# A nanobody against a Prochlorococcus thioredoxin family protein

The surface in question spanned a helix, a strand and nearby loops on a thioredoxin family protein from Prochlorococcus. Everything said here about structure and binding was predicted by computation, and none of it was measured.

The target: MNSEVLILYSRKGCCLCQTLEKKLSRICLDNLNPSIELTIVDIDSKTVSLDIQMKYTNEVPVIVLDSTRLLKKIELPRVSPRLKEDMLLSWIQKNLNILYKKV

The starting nanobody: QVQLVESGGGLVQAGGSLRLACIASGRTSSLKMTAWFRQAPGKEREFVAAIDRSGGSTYYGESVKGRFTISRDNAKNTVYLQMNRLKPEDTAVYFCAAGKYRYNKYYEADSYQFWGQGTQVTVSS

The predicted pose of the binder on its target:
Amino acid sequence: MNSEVLILYSRKGCCLCQTLEKKLSRICLDNLNPSIELTIVDIDSKTVSLDIQMKYTNEVPVIVLDSTRLLKKIELPRVSPRLKEDMLLSWIQKNLNILYKKV
Amino acid sequence: QVQLVESGGGLVQAGGSLRLACIASGRTSSLKMTAWFRQAPGKEREFVAAIDRSGGSTYYGESVKGRFTISRDNAKNTVYLQMNRLKPEDTAVYFCAAGKYRYNKYYEADSYQFWGQGTQVTVSS
Repeated sequence: MNSEVLILYSRKGCCLCQTLEKKLSRICLDNLNPSIELTIVDIDSKTVSLDIQMKYTNEVPVIVLDSTRLLKKIELPRVSPRLKEDMLLSWIQKNLNILYKKV
Repeated sequence: QVQLVESGGGLVQAGGSLRLACIASGRTSSLKMTAWFRQAPGKEREFVAAIDRSGGSTYYGESVKGRFTISRDNAKNTVYLQMNRLKPEDTAVYFCAAGKYRYNKYYEADSYQFWGQGTQVTVSS
């Protein structure tokens, strides 16, 4: 019900996207506060609206917080796919702290 | 950290039924998707079915739609594949796969981080 989601917009053939996907799949998202789910969206899938595809076609990879608590979707800053898993996890936590503090 | 064990494979006559089970152990609370894939000799691995833990949504490959049913029992950390009206072309090694994340390309093997060893299903004519 109060499901908080990180969406990774991604694309096949995007090396930066693939690297980030792998790091996200390996880190322990259970350690985040608040608890958050990861959803990976390939923007070229037939289930993705044209609006989303056009918005991100030259921007992937992009991480978006889709928050039912904040009632909005918020793009996170771009992060290098080369960051180590521990740096990526802490970076995500920092952004979550900032976004939820503003509520 | 997650282990998947398939069971229920075997030899069955065409037209028969078989139920596969995928039993998960370890840190199973982090799993969001479970899927079945199959690979026949000399063929590419094929998506069979997937189930979303959170939403209860189910997905099927075209070749099995209407004949196979994926389901789960959260109390037993088990996902089932009920296979009805089996055909010789269903003969394959069936693999259970699980993912930590929802992914809109649930039909791709690369979407899944954990894999079982596979169980043989043989359908005789």

Each round made replacements in the baseline, the best nanobody so far. Numbering runs sequentially along each chain, without an antibody scheme, and positions 99 to 109 below always refer to the nanobody's CDR3 loop.

## The charged patch and the strand

In round 1, S30I, Y103R and K105D were predicted to bind more strongly than the start, which had no reliable placement on the target. Arg103 formed a salt bridge with the target's Glu21 and lay against Ile40, while Asp105 paired with the target's Lys12. Each also sat near a like charge, Lys12 and Asp42 respectively. Ile30, in CDR1, made no lasting contact. Charge matching plausibly helped, and this design became the baseline.

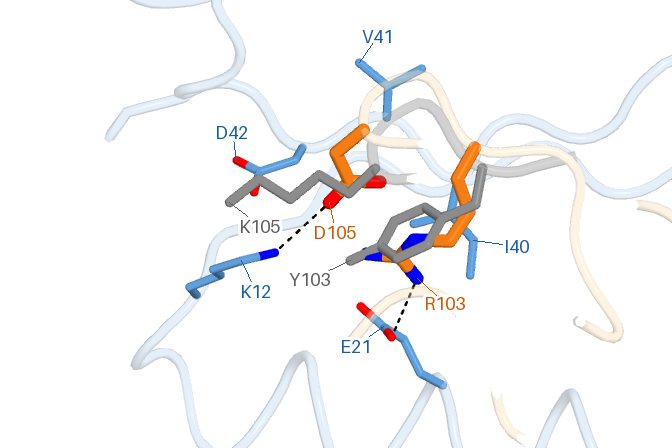
K105D and Y103R, old side chains in gray and new in orange, with the target's Lys12, Glu21, Ile40 and Asp42 in blue. Here and below, any dashes link polar atoms that lie close in one sampled model; the description keeps to bonds found in a majority of the models.

With R103M and D105G in round 2, predicted binding suffered badly. Neither methionine nor glycine could supply the charges for those salt bridges, and the nanobody could no longer be placed with confidence.

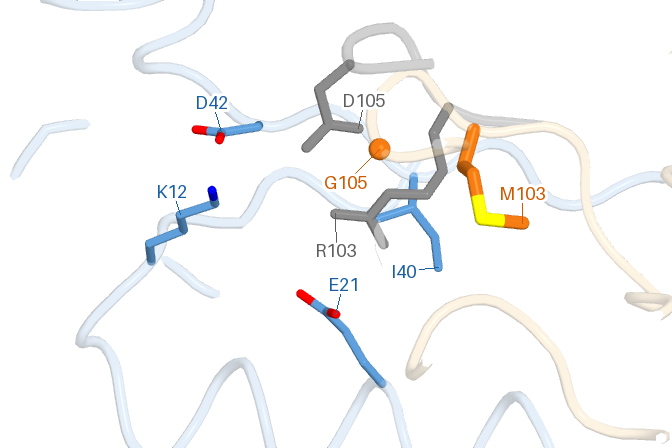
R103M and D105G beside the target's Lys12, Glu21, Ile40 and Asp42.

Round 3, R102K with N104S, gave a much better predicted binder. Lys102 kept arginine's backbone hydrogen bond to the target's Ile40 and touched Thr39. Ser104 retained asparagine's contacts with the target's Ile40, Val41 and Asp42, adding hydrogen bonds to Ser45 and Thr47. The nanobody's Tyr106 and Tyr107 also gained contacts with that loop, perhaps because the smaller serine allowed a closer approach. Both replacements were carried forward.

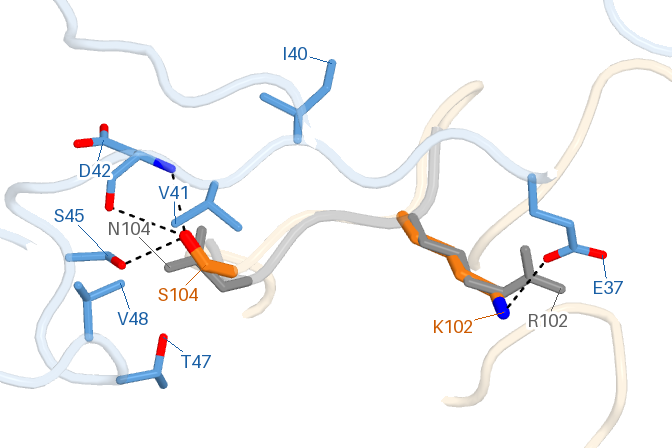
N104S and R102K with the target's Ile40, Val41, Asp42, Ser45 and Thr47.

## The helix and its surroundings

The bottom line on Y101F and R103K, in round 4, was far poorer predicted binding. Phe101 kept tyrosine's contacts with the target's Ser25, Leu38 and Ile40 and added Leu24, while Lys103 still paired with Glu21. Farther along, however, Ser104 lost its bonds to the target's Ser45 and Thr47, and Asp105 its salt bridge. These conservative changes may have shifted CDR3.

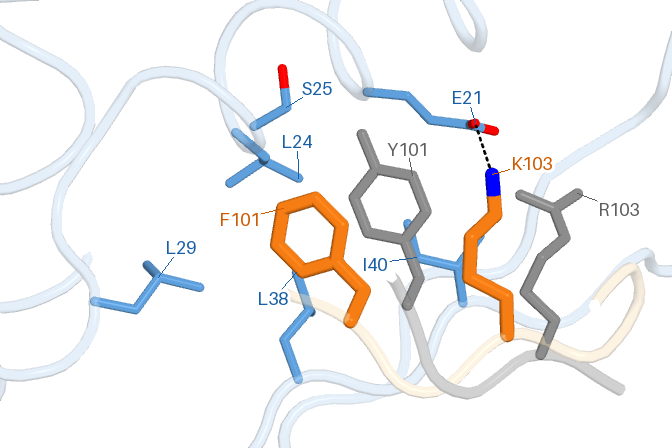
Y101F and R103K near the target's Glu21, Leu24, Ser25, Leu38 and Ile40.

In round 5, the G99A and Y101I form was expected to grip more tightly. Position 99 made no stable contact before or after, and Ile101 touched the same target residues as tyrosine: Ser25, Leu38 and Ile40. Isoleucine may have fitted this largely nonpolar spot better, or alanine may have stiffened the loop, but the contacts did not settle it. This became the baseline.

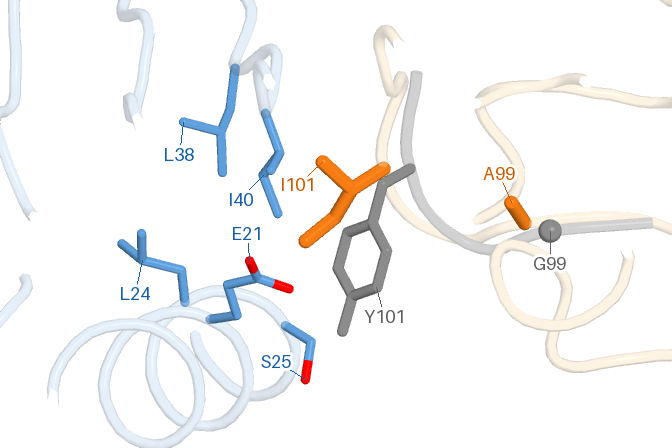
Y101I and G99A with the target's Leu24, Ser25, Leu38 and Ile40.

The R103M and Y107E changes of round 6 seemed to hurt predicted binding severely. They removed both the charge facing the target's Glu21 and the ring resting along Ser45, Lys46 and Thr47. No dependable pose emerged.

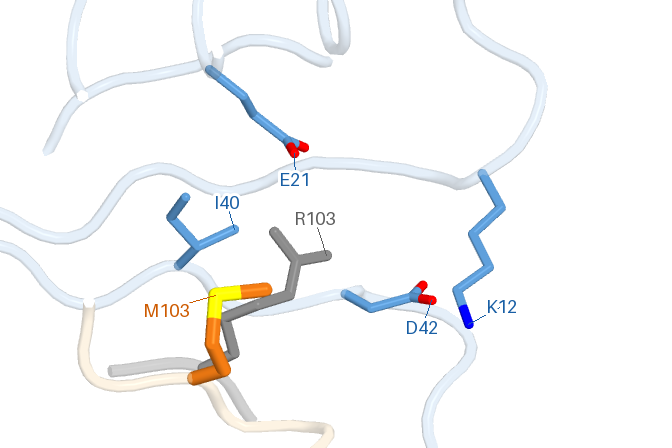
R103M beside the target's Lys12, Glu21, Ile40 and Asp42.

Against the baseline, round 7's I101T, D105H and Y107D were predicted to be much weaker. Thr101 hydrogen-bonded to the target's Ser25, but the nanobody's Lys100 lost its bond there. His105 merely touched the target's Asp42, leaving Lys12 to the nanobody's Glu108. Asp107 traded tyrosine's broad contact for a salt bridge to Lys46. The new pairings apparently could not cover the losses.

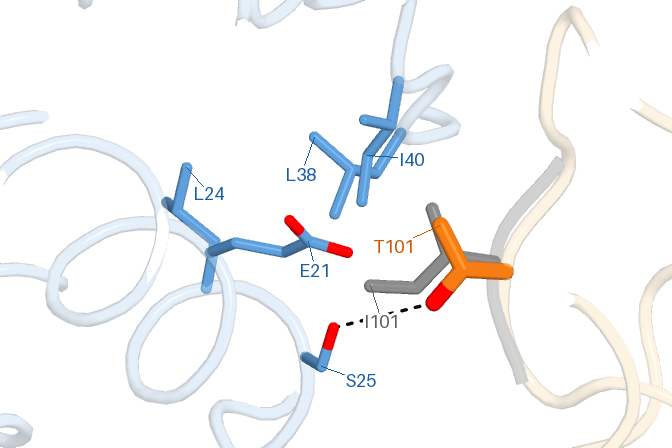
I101T with the target's Leu24, Ser25, Leu38 and Ile40.

## The periphery and the loop beyond the strand

As for T34S, D52I and A109T in round 8, predicted binding was essentially unaffected. These positions, in CDR1, CDR2 and CDR3 respectively, had no persistent target contact before or after. Tyr107 slipped off the target's Thr47 at little apparent cost, and the baseline stayed.

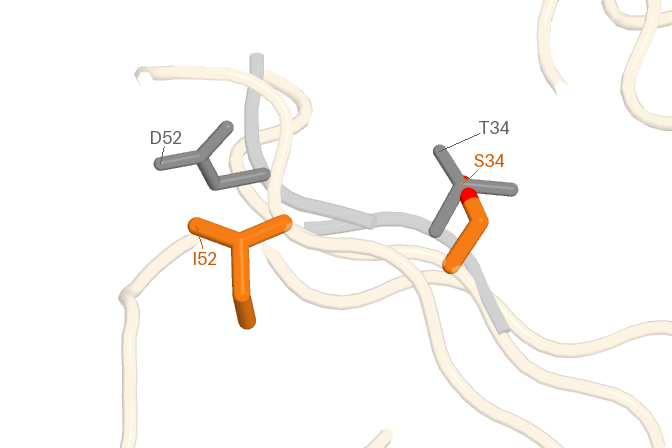
T34S and D52I, with no target residue near enough to draw.

Round 9, K102L with Y107F and E108Y, gave a far worse predicted binder. Leu102 kept the backbone bond and touched the target's Thr39, and Tyr108 reached Lys12. But Phe107 lost the hydrogen bond to Lys46's backbone and only grazed Ser45, to which Ser104 no longer bonded. Tyrosine's hydroxyl may have helped to seat the ring.

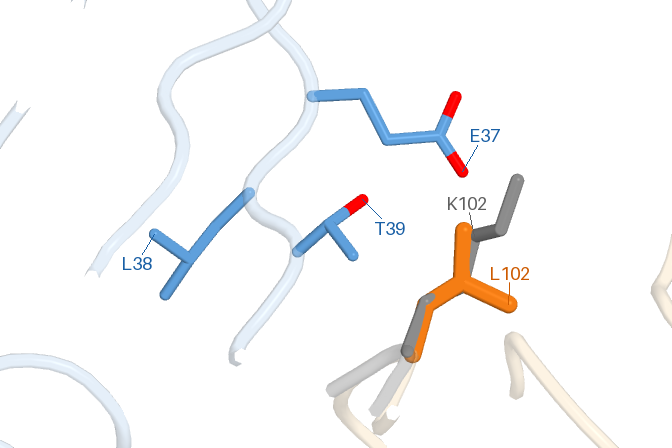
K102L beside the target's Glu37, Leu38 and Thr39.

For S104H and D105T, round 10 came down to much poorer predicted binding. His104 still held the strand and bonded to the target's Thr47, but lost serine's bonds to Asp42 and Ser45, possibly through its bulk. Uncharged Thr105 gave up the Lys12 salt bridge.

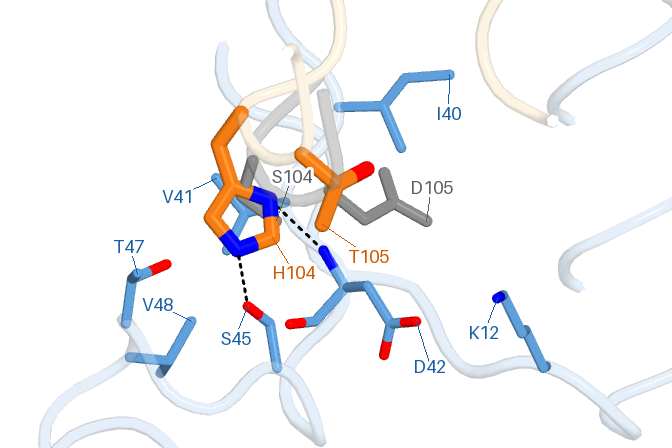
S104H and D105T with the target's Lys12, Asp42, Ser45 and Thr47.

The S104K, Y106F and Y107K form in round 11 was modelled as gripping far less tightly. Lys104 kept only the contacts with the target's Ile40 and Val41, while Phe106 and Lys107 left the target's loop altogether. Asp105 exchanged its salt bridge for a hydrogen bond to Ser45.

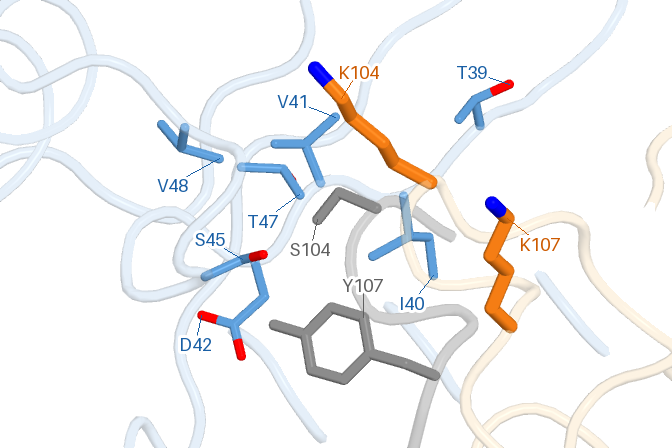
S104K and Y107K with the target's Ile40, Val41, Ser45 and Thr47.

Round 12's D105Y and Y107D appeared to do heavy damage to predicted binding. Tyr105 lay against the target's Lys12, Asp42 and Ser45 and hydrogen-bonded to Asp42, while Glu108 took over the salt bridge. Asp107, unlike in round 7, found no partner, and both Ser104 and Tyr106 lost hold of the target's Thr47.

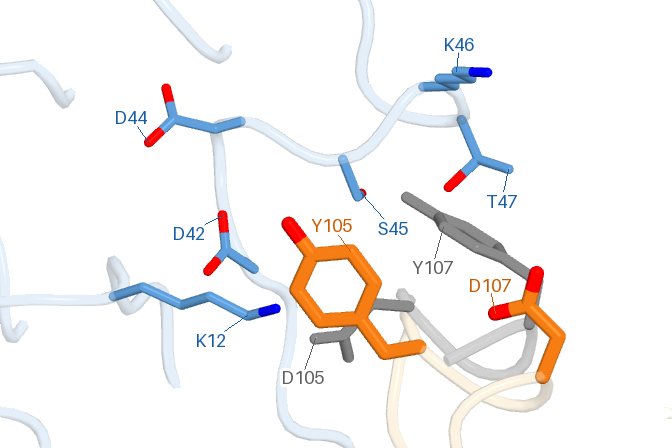
D105Y and Y107D near the target's Lys12, Asp42, Ser45, Lys46 and Thr47.

## Across the footprint

Compared with the baseline, G55D and I101Y in round 13 were predicted to be weaker. Position 55, in CDR2, stayed clear of the target. Tyr101 hydrogen-bonded to the backbone of the target's Leu24 and Ser25 but lacked isoleucine's contact with Ile40, and Tyr107 left Thr47. With round 5, this suggested a preference for isoleucine, though neither round tested it alone.

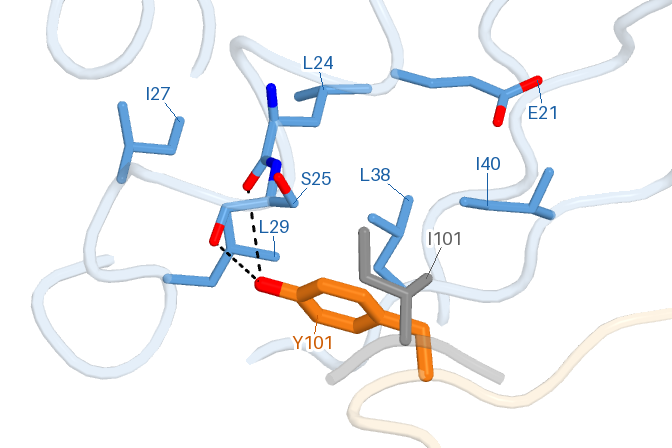
I101Y with the target's Leu24, Ser25, Leu38 and Ile40.

When round 14 brought K102R, R103E and Y107N, predicted binding fell sharply. No trustworthy pose remained to inspect. Glu103 would have put a negative charge opposite the target's Glu21, and Asn107 lacked a ring to lay along the loop.

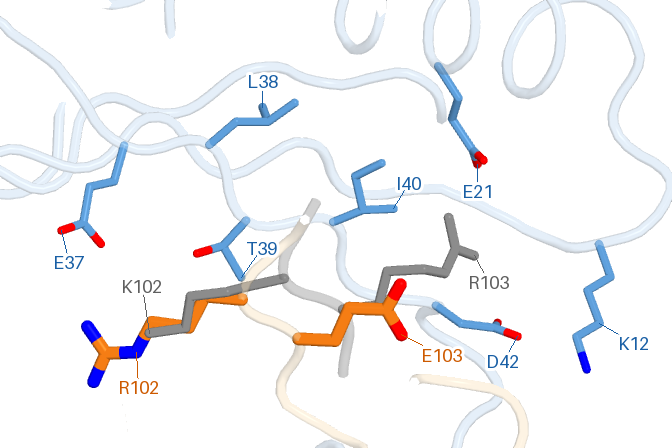
R103E and K102R near the target's Lys12, Glu21, Thr39 and Ile40.

Round 15, D105S with Y107Q, made a much worse predicted binder. Ser105 dropped the salt bridge and Gln107 the loop contacts, leaving both without steady partners. Lys100 also lost its bond to the target's Ser25. Glu108 again paired with the target's Lys12, without rescuing the design.

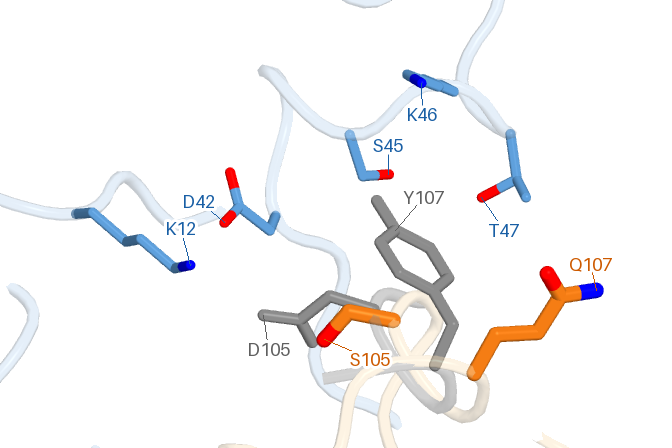
Y107Q and D105S with the target's Lys12, Asp42, Ser45, Lys46 and Thr47.

The verdict on round 16's I101R, Y107S and E108F was far poorer predicted binding, with the placement uncertain. Arginine brought a long, charged side chain to where isoleucine had met the target's Leu38 and Ile40, and serine removed the ring at 107. Either could have contributed, as could Phe108, at a position previously out of contact.

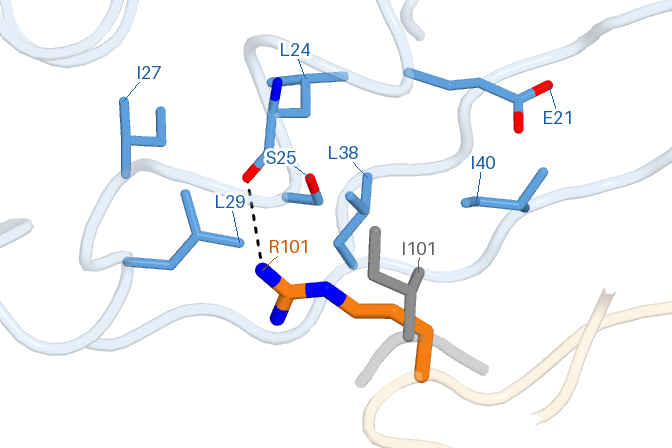
I101R beside the target's Leu24, Ser25, Leu38 and Ile40.

In round 17, the R103F, D105E and Y107A form was expected to hold on much less tightly. Phe103 could not form arginine's salt bridge to the target's Glu21, and Ala107 had little to offer the loop. Glu105 preserved the charge, but with no credible pose its fit could not be judged.

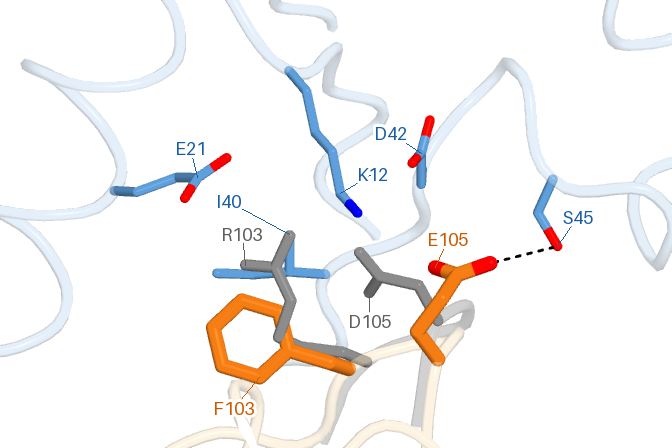
D105E and R103F near the target's Lys12, Glu21, Ile40 and Asp42.

Round 18's K32S and R103Y seemed to hurt predicted binding greatly. Ser32, in CDR1, lost lysine's salt bridge to the target's Asp30, and Tyr103 stayed on Ile40 but could not pair with Glu21. The nanobody's Arg53 found the target's Glu37 and Lys102 bonded to Leu38's backbone, yet Ser104 let go of Ser45 and Tyr107 of Lys46.

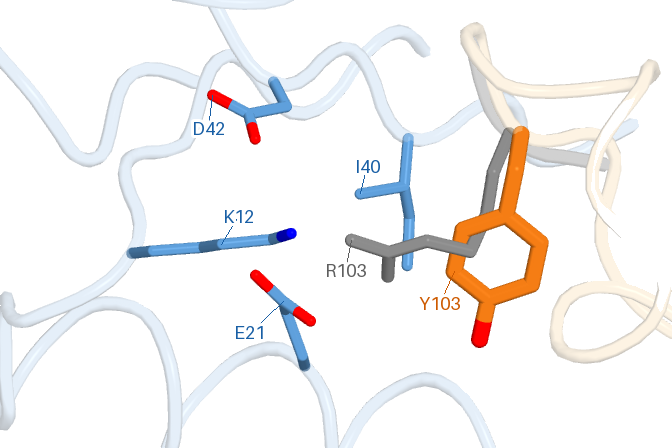
R103Y with the target's Lys12, Glu21, Ile40 and Asp42.

Set against the baseline, S104V and D105N in round 19 were predicted to be far weaker. Valine, with no hydroxyl, stayed on the strand but lost the bonds to the target's Asp42, Ser45 and Thr47. Neutral Asn105 only brushed Asp42 and Ser45, ceding Lys12 to Glu108.

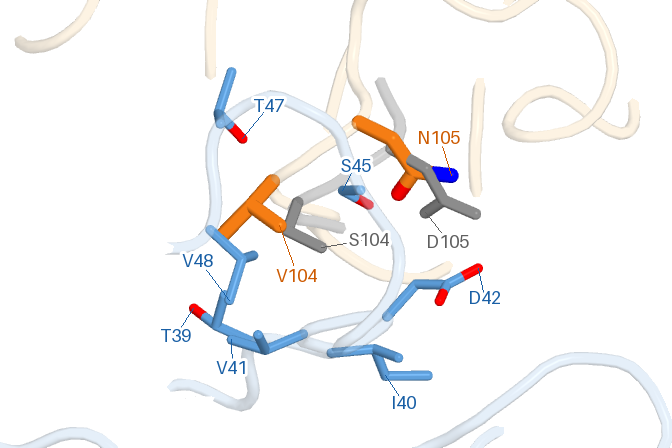
S104V and D105N with the target's Lys12, Asp42, Ser45 and Thr47.

## The whole interface

The best design came from round 5 and carried S30I, G99A, Y101I, R102K, Y103R, N104S and K105D. It had a confidently modelled interface and was predicted to bind far better than the start.

Its sequence: QVQLVESGGGLVQAGGSLRLACIASGRTSILKMTAWFRQAPGKEREFVAAIDRSGGSTYYGESVKGRFTISRDNAKNTVYLQMNRLKPEDTAVYFCAAAKIKRSDYYEADSYQFWGQGTQVTVSS

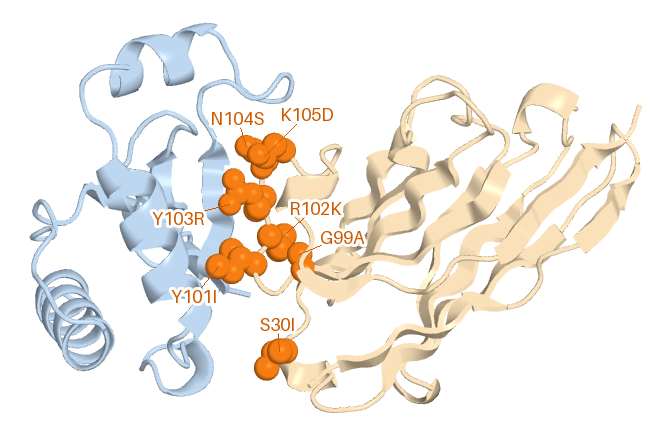
The final complex, with the target pale blue, the nanobody pale orange and side chains differing from the start as orange spheres.

Replacements always came in groups, so each preference is an inference. The predictions favored a CDR3 running along the target's strand, with Lys102 and Ser104 bonding backbone to backbone with Ile40. On the helix side, they favored a compact hydrophobic residue, Ile101, against the target's Leu38 and Ile40, with Lys100 bonded to Ser25. At the target's Ser45 to Thr47 loop, they favored a small hydroxyl side chain at 104 and tyrosines at 106 and 107. The preferred charges were the nanobody's Arg103, Asp105 and Lys32, facing the target's Glu21, Lys12 and Asp30 respectively.

The things to avoid, by these predictions, were bulk or purely nonpolar side chains at 104, loss of the charges at 103 and 105, and removal of Tyr107. New contacts elsewhere did not make up for losing that arrangement.